The target is the catalytic domain of a bacterial resolvase/invertase-type recombinase. The site on it combines helices and loops with an exposed beta strand, offering hydrophobic patches, backbone hydrogen bonds and some charged side chains.

The target sequence: MAKIGYARVSTTDQNLDRQLEQLKHVDRLFQEAVSGVSKDRPQLKAMLDYIREGDIVVVTELERLGRNNQELTEVMNQIQTKGATLEVLNLPTFEGLKMIT

The starting binder, a nanobody: EVQLVESGGGLVQPGGSLTLSCAASGSISKILAMAWYRQAPGKKRELVAGITSSGRTGYMDSVKGRFTISRDNAKNSVYLQMNSLRAEDTAVYYCAALVVLSLHDQDLYWGQGTLVTVSS

Co-folded model of the target and the binder:
């Protein structure tokens, strides 16, 4: 079981540093900057090839995995096929509980 | 689609122990976290313990130190080990999963519930 991080920002987005800080605990990190010109996401594809059964994919927000519902569904299906799971750091899971590692 | 099946409820004496199990199936990659809730007669359903995919846990104050939530990723199962049980722990216990429906829509899926009765 490994924690596999994925980070994605536009080239002008100041949020990359925050994403990287939140993902410091992962075992392997895939990161890319995506311009407005290209839809290609080679590091996302590399991450999906890399993950194995029992791995945990970690992102700060769901939007890092897809720009729309169809893209998200395609990525989630690939994660499912590999037998991996997902954690989304900035999405509230259960109100009223303090989650610790 | 996600399905949750609970088991392990029963009758136990105060001070006793019981382990609840919840097996998840279906679109497991869409499960962000799992939790146990409980509902006693005449009371609102309350969050007892939760666990994320990476194993981060949280507990309500009244069960901390007595209950332990854990997961087995290979079996897509979550467990609640309940020790030092008290009469006030009597409730129907529900497994819940936080499931991604879309980029902006996440919702709780529930199991059928399993009854835990703690009686002297």
């Amino acid at each position: 079981m490994a924690k596999i991080g994925y980070a994605r920002v536009s080239t002008t987005d100041q949020n990359l540093d925050r994403q990287l800080e939140q993902l410091k605990h992962v075992d392997r990190l895939f990161q890319e900057a995506v311009s407005g010109v290209s839809k290609d996401r080679p590091q996302l594809k590399a991450m999906l090839d890399y993950i194995r059964e029992g791995d945990i994919v970690v992102v700060t927000e769901l939007e890092r995995l897809g720009r729309n519902n169809q893209e998200l569904t395609e990525v989630m299906n690939q994660i499912q096929t590999k037998g991996a799971t997902l954690e989304v750091l900035n999405l509230p899971t259960f109100e009223g509980l303090k989650m610790i590692t | 689609e996600v399905q949750l099946v609970e088991s392990g409820g029963g009758l136990v004496q105060p001070g006793g122990s019981l382990t609840l199990s919840c097996a998840a199936s279906g679109s497991i990659s869409k499960i962000l976290a799992m939790a146990w809730y409980r509902q006693a007669p005449g009371k609102k359903r309350e969050l007892v313990a939760g666990i994320t995919s990476s194993g981060r846990t949280g507990y309500m104050d009244s069960v901390k130190g007595r209950f332990t939530i854990s997961r087995d990723n290979a079996k897509n199962s979550v467990y609640l080990q309940m020790n030092s049980l008290r009469a006030e722990d009597t409730a129907v216990y529900y497994c819940a999963a936080l499931v991604v429906l879309s980029l902006h829509d996440q919702d709780l899926y529930w199991g059928q519930g399993t009854l835990v009765t703690v009686s002297s």

Numbering runs sequentially along each chain, not by an antibody scheme. Every structure and effect on binding described here was computed, not measured. Each design was made from the best one so far, called the parent, and compared with it.

At the start, the binder's CDR1 lay against the target helix bearing M76 and Q80, CDR2 met the strand around E87, and CDR3 reached toward L62 and L72.

## Design 1: A33->F and S54->K

Binder A33 only grazed target T93, while binder S54 hydrogen-bonded to target E87 through both side chain and backbone. With both changed, predicted affinity fell sharply. No reliable pose emerged, so neither change could be singled out.

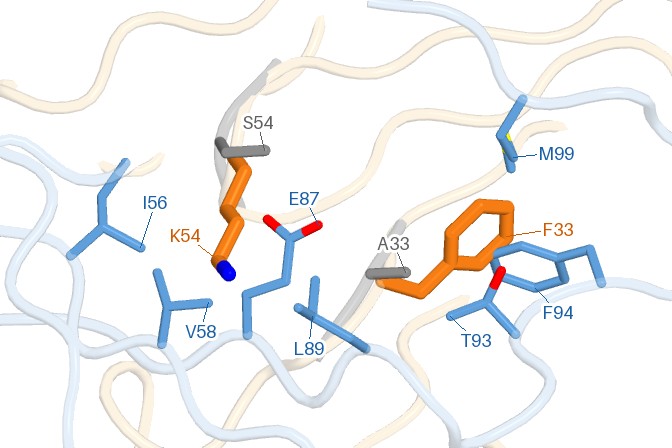
S54->K and A33->F laid onto the parent's pose, with old side chains gray, new ones orange and target residues, including E87, T93 and F94, blue. Each close-up shows one of several predicted models, with close polar atoms joined by dashes; the text goes by what most predictions agree on, which may be fewer bonds.

## Design 2: S54->D

This time only the serine bonded to target E87 was replaced. The result was a poorer predicted binder. Aspartate rested on target I56 but brought its negative charge close to E87, making repulsion a likely cause. CDR1 also lost hydrogen bonds to target M76 and Q80.

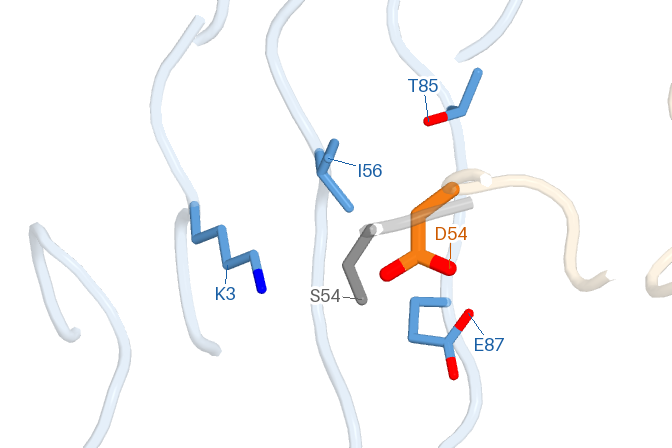
S54->D with target K3, I56, T85 and E87.

## Design 3: Q106->Y

In CDR3, Q106 lay against target L91. Predicted affinity fell with tyrosine in its place. The ring met target L62 and P92 instead, perhaps because it was too bulky to sit where the flexible glutamine had.

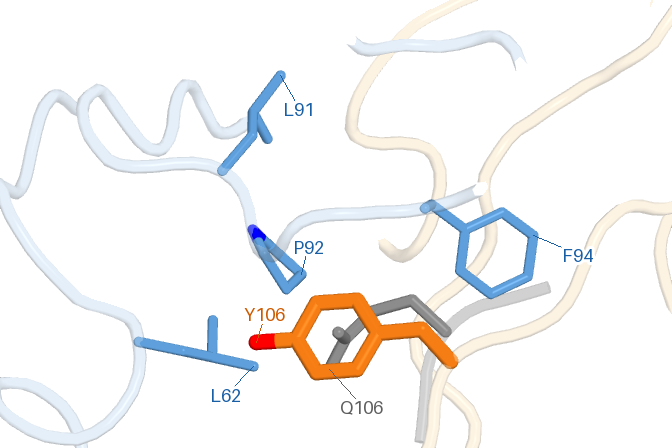
Q106->Y with target L62, L91, P92 and F94.

## Design 4: R56->Y

Binder R56 formed a salt bridge with target E87. Swapping it for tyrosine gave a far poorer predicted binder that could not be placed with confidence. Losing the positive charge opposite the glutamate was the probable cost.

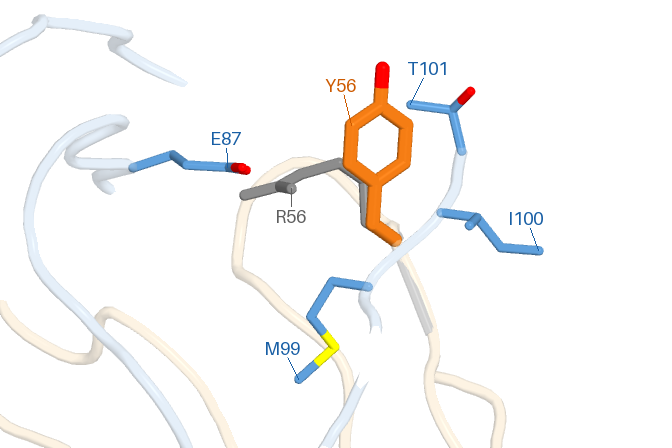
R56->Y laid onto the parent's pose, near target E87, M99, I100 and T101.

## Design 5: R56->F

Phenylalanine was next to replace the arginine paired with target E87. Predicted affinity dropped steeply, and the pose was again uncertain. With or without a hydroxyl, a neutral ring seemed unable to stand in for the salt bridge.

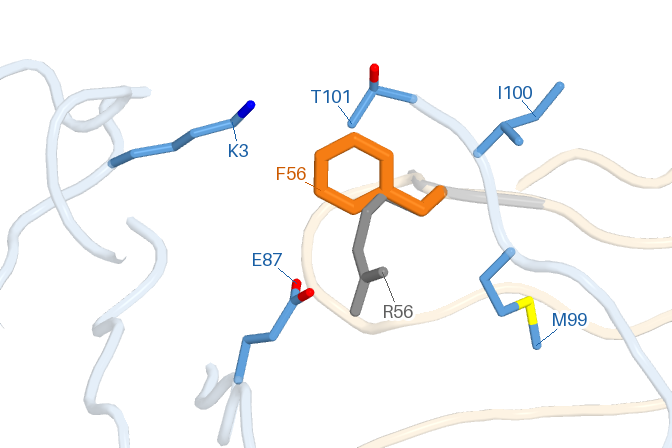
R56->F laid onto the parent's pose, near target K3, E87 and M99.

## Design 6: S29->A and S53->N

Binder S29 touched target I79 and hydrogen-bonded to Q80 and the backbone of M76. Binder S53 bonded to the backbone of target L86. Changing both made a better predicted binder, which became the parent.

N53 kept the L86 bond and added one from its own backbone to target E87. A29 merely rested on target Q80, and CDR1 lost hydrogen bonds to that helix. A closer fit along the strand may have outweighed those losses, though neither change was tested alone.

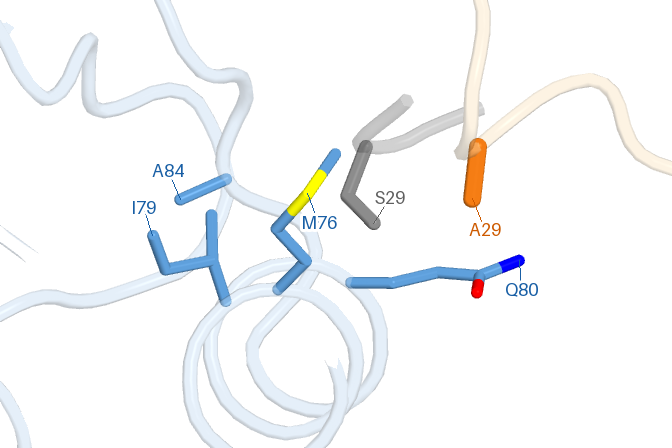
S29->A with target M76, I79, Q80 and A84.

## Design 7: A33->G

In the new parent, binder A33 sat against target F94. Removing its methyl group lowered predicted affinity. Glycine hardly reached F94, so the design probably gave up a small hydrophobic contact, and its backbone may have become more flexible.

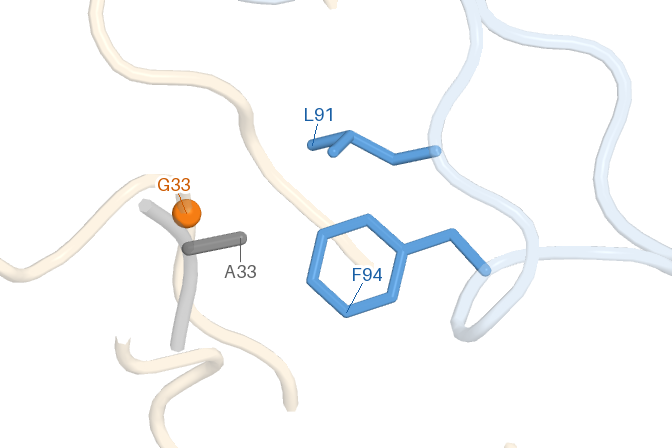
A33->G with target L91 and F94.

## Design 8: S54->M

Binder S54 now touched target I56 as well as hydrogen-bonding to E87. Predicted affinity rose with methionine, and the change was carried forward.

M54 gave up the side-chain hydrogen bond, kept the backbone one, and stretched across target K3, H25, I56, V58 and E87. Covering the hydrophobic surface of I56 and V58 with a long, uncharged side chain was apparently worth more than the serine's hydroxyl.

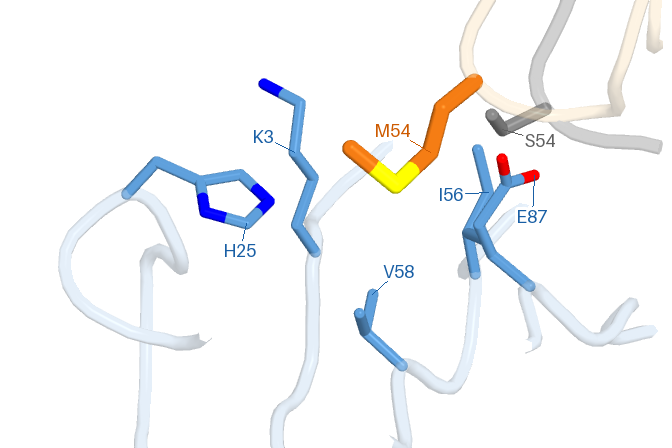
S54->M with target K3, H25, I56, V58 and E87.

## Design 9: A33->L

Binder A33, just brushing target T93 in this parent, became leucine. The design was a much poorer predicted binder, with no dependable pose. The alanine's light contact evidently did not mean there was room for a larger side chain.

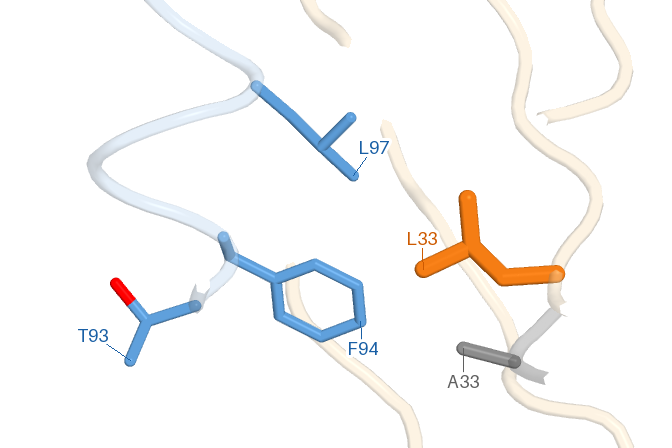
A33->L with target T93, F94 and L97.

## Design 10: R56->H and S102->A

Binder R56 held the salt bridge to target E87, while S102 in CDR3 skimmed target L62, N69 and L72. Predicted affinity fell a long way, and no convincing pose was found. Histidine is shorter than arginine and mostly neutral, so a lost salt bridge was plausible, but S102->A could also have contributed.

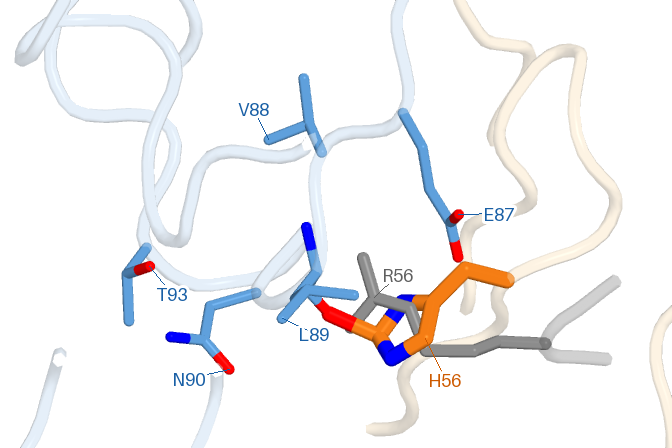
R56->H with target E87, V88, L89, N90 and T93.

## Design 11: M54->G and Q106->Y

Binder M54 covered the patch around target I56 and V58, and binder Q106 touched target L91. Replacing both produced a poorer predicted binder. The pose shifted, with glycine keeping only the backbone bond to target E87 and tyrosine meeting target L62. Uncovering the patch probably hurt, although Q106->Y had already been unfavorable alone.

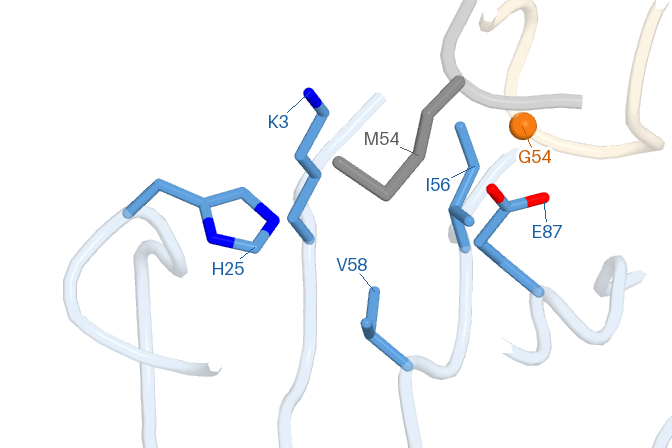
M54->G with target K3, H25, I56, V58 and E87.

## Design 12: G50->K

G50 in CDR2 made only faint contact with target F94. With lysine there, predicted affinity fell. The new side chain lay against F94, and binder Q106 moved from target L91 to L62. Fitting a long, charged residue beside the aromatic ring may have cost more than the contact returned.

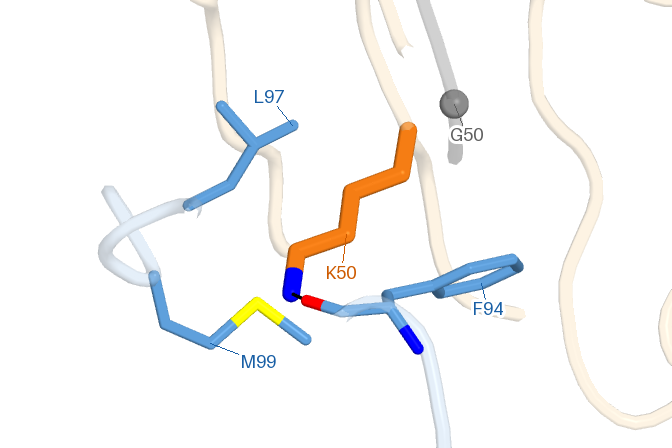
G50->K with target F94, L97 and M99.

## Design 13: A33->N

Asparagine replaced the binder alanine that grazed target T93. This was a far poorer predicted binder. N33 gained a hydrogen bond to the backbone of target P92, but binder I28 and A29 lost their backbone bonds to target Q80. The larger side chain seemed to disturb how CDR1 sat on the helix.

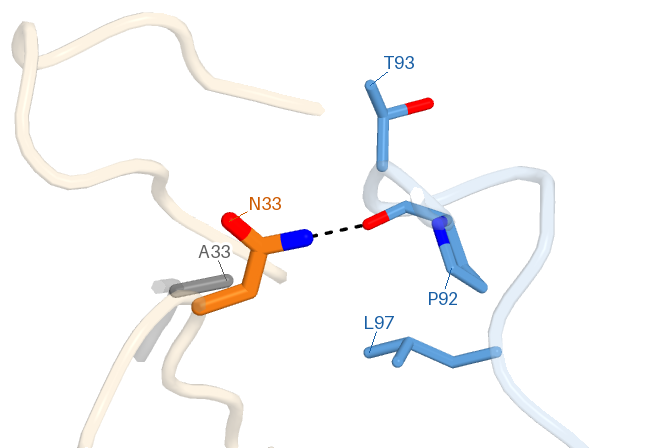
A33->N with target P92, T93 and L97.

## Design 14: R56->L

Here the binder arginine paired with target E87 became leucine. Predicted affinity fell heavily. Leucine scarcely reached target L91, and along with the salt bridge went the hydrogen bonds from binder T52 and N53 to E87. That suggested the arginine helped hold its CDR2 neighbors against the strand.

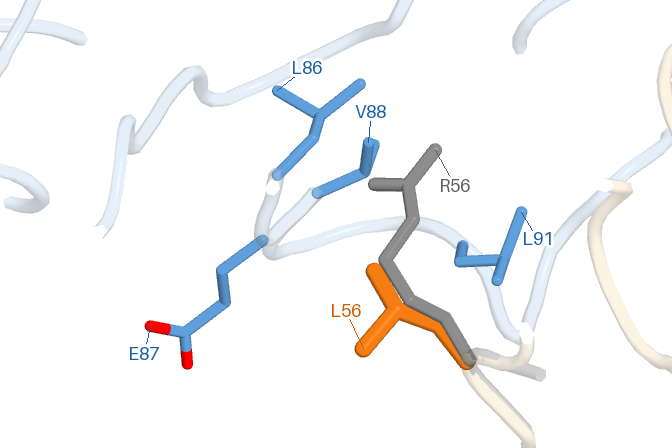
R56->L, with the parent laid onto the new pose, near target L86, E87, V88 and L91.

## Design 15: G50->D

Binder G50, at the fringe of target F94, was changed to aspartate. Predicted affinity stayed about the same, and the parent was kept. D50 touched target L97, and binder Q106 again traded target L91 for L62, so that trade alone could not explain lysine's result. A shorter side chain may simply have been easier to accommodate.

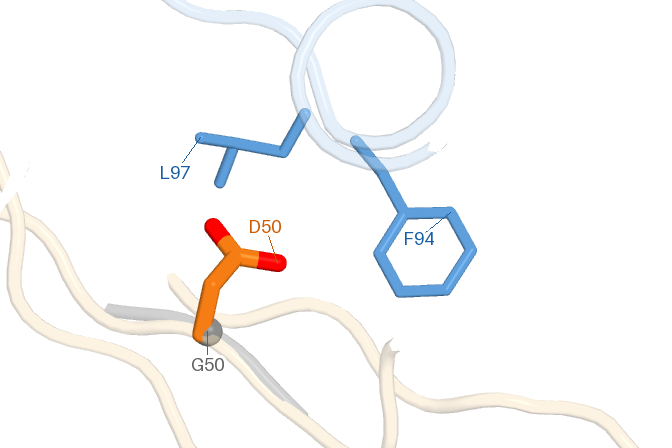
G50->D with target F94 and L97.

## Design 16: S102->V

Binder S102 lay lightly against target L62, N69 and L72. Valine made the design a much poorer predicted binder. It pressed on N69, the pose shifted, and CDR1 lost backbone bonds to target Q80. The branched side chain may have been too wide for this spot, moving the whole nanobody.

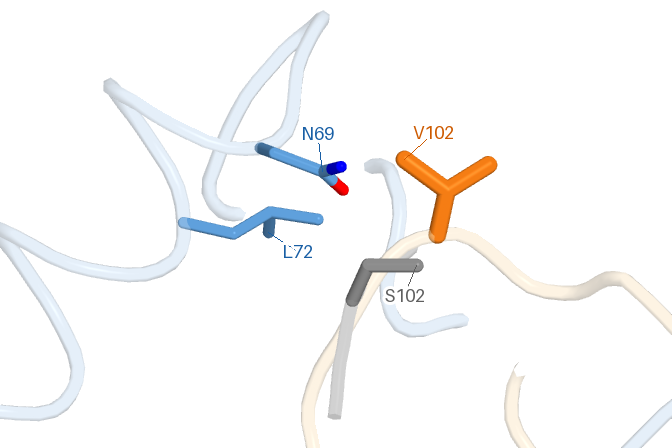
S102->V with target N69 and L72.

## Design 17: K30->W

K30 in CDR1 only brushed target M76 in the parent. Predicted affinity rose with tryptophan, and the change was kept. The ring lay across target T73 and M76, while binder R56 gained a hydrogen bond to the backbone of target V88. A broad aromatic face probably covered this part of the helix better than a flexible, charged lysine.

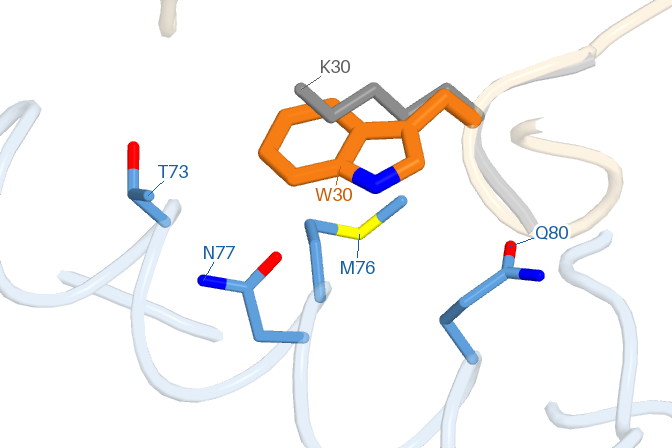
K30->W with target T73, M76, N77 and Q80.

## The final design

Design 17 was the best overall and a far better predicted binder than the start. It carried S29->A, K30->W, S53->N and S54->M.

Its sequence: EVQLVESGGGLVQPGGSLTLSCAASGSIAWILAMAWYRQAPGKKRELVAGITNMGRTGYMDSVKGRFTISRDNAKNSVYLQMNSLRAEDTAVYYCAALVVLSLHDQDLYWGQGTLVTVSS

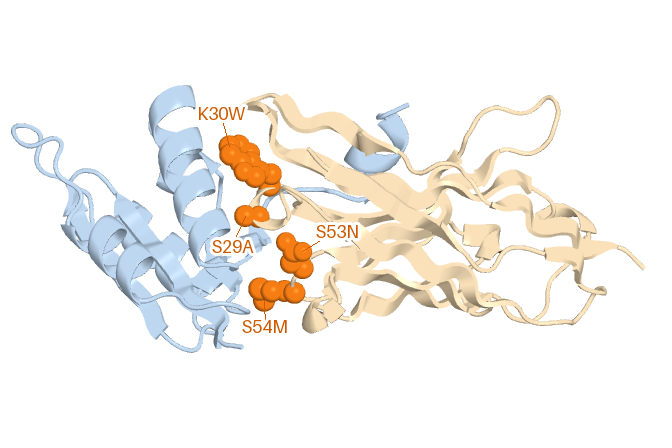
The whole final complex, with the target pale blue, the binder pale orange and side chains that differ from the start as orange spheres.

## What this target wants

The predictions favored a CDR2 anchored on target E87, with a salt bridge from arginine at binder position 56 and hydrogen bonds from T52 and the backbones of N53 and M54. Around that polar center, they rewarded covering nonpolar surface: methionine at 54 over target I56 and V58, and tryptophan at 30 over target T73 and M76. Alanine at 29 and asparagine at 53 were favored as a pair.

The final model also had the CDR1 backbone bonded to target Q80, and binder L32, V100 and L103 against target leucines, though those side chains were never varied.

The predictions argued against replacing binder R56, putting a negative charge at 54 beside target E87, or introducing lysine at 50 or tyrosine at 106. They also favored keeping alanine at 33, where both smaller and larger residues fared worse, and serine over valine at 102. At those two positions, new contacts from a bigger side chain came with lost bonds elsewhere, so added bulk was best avoided.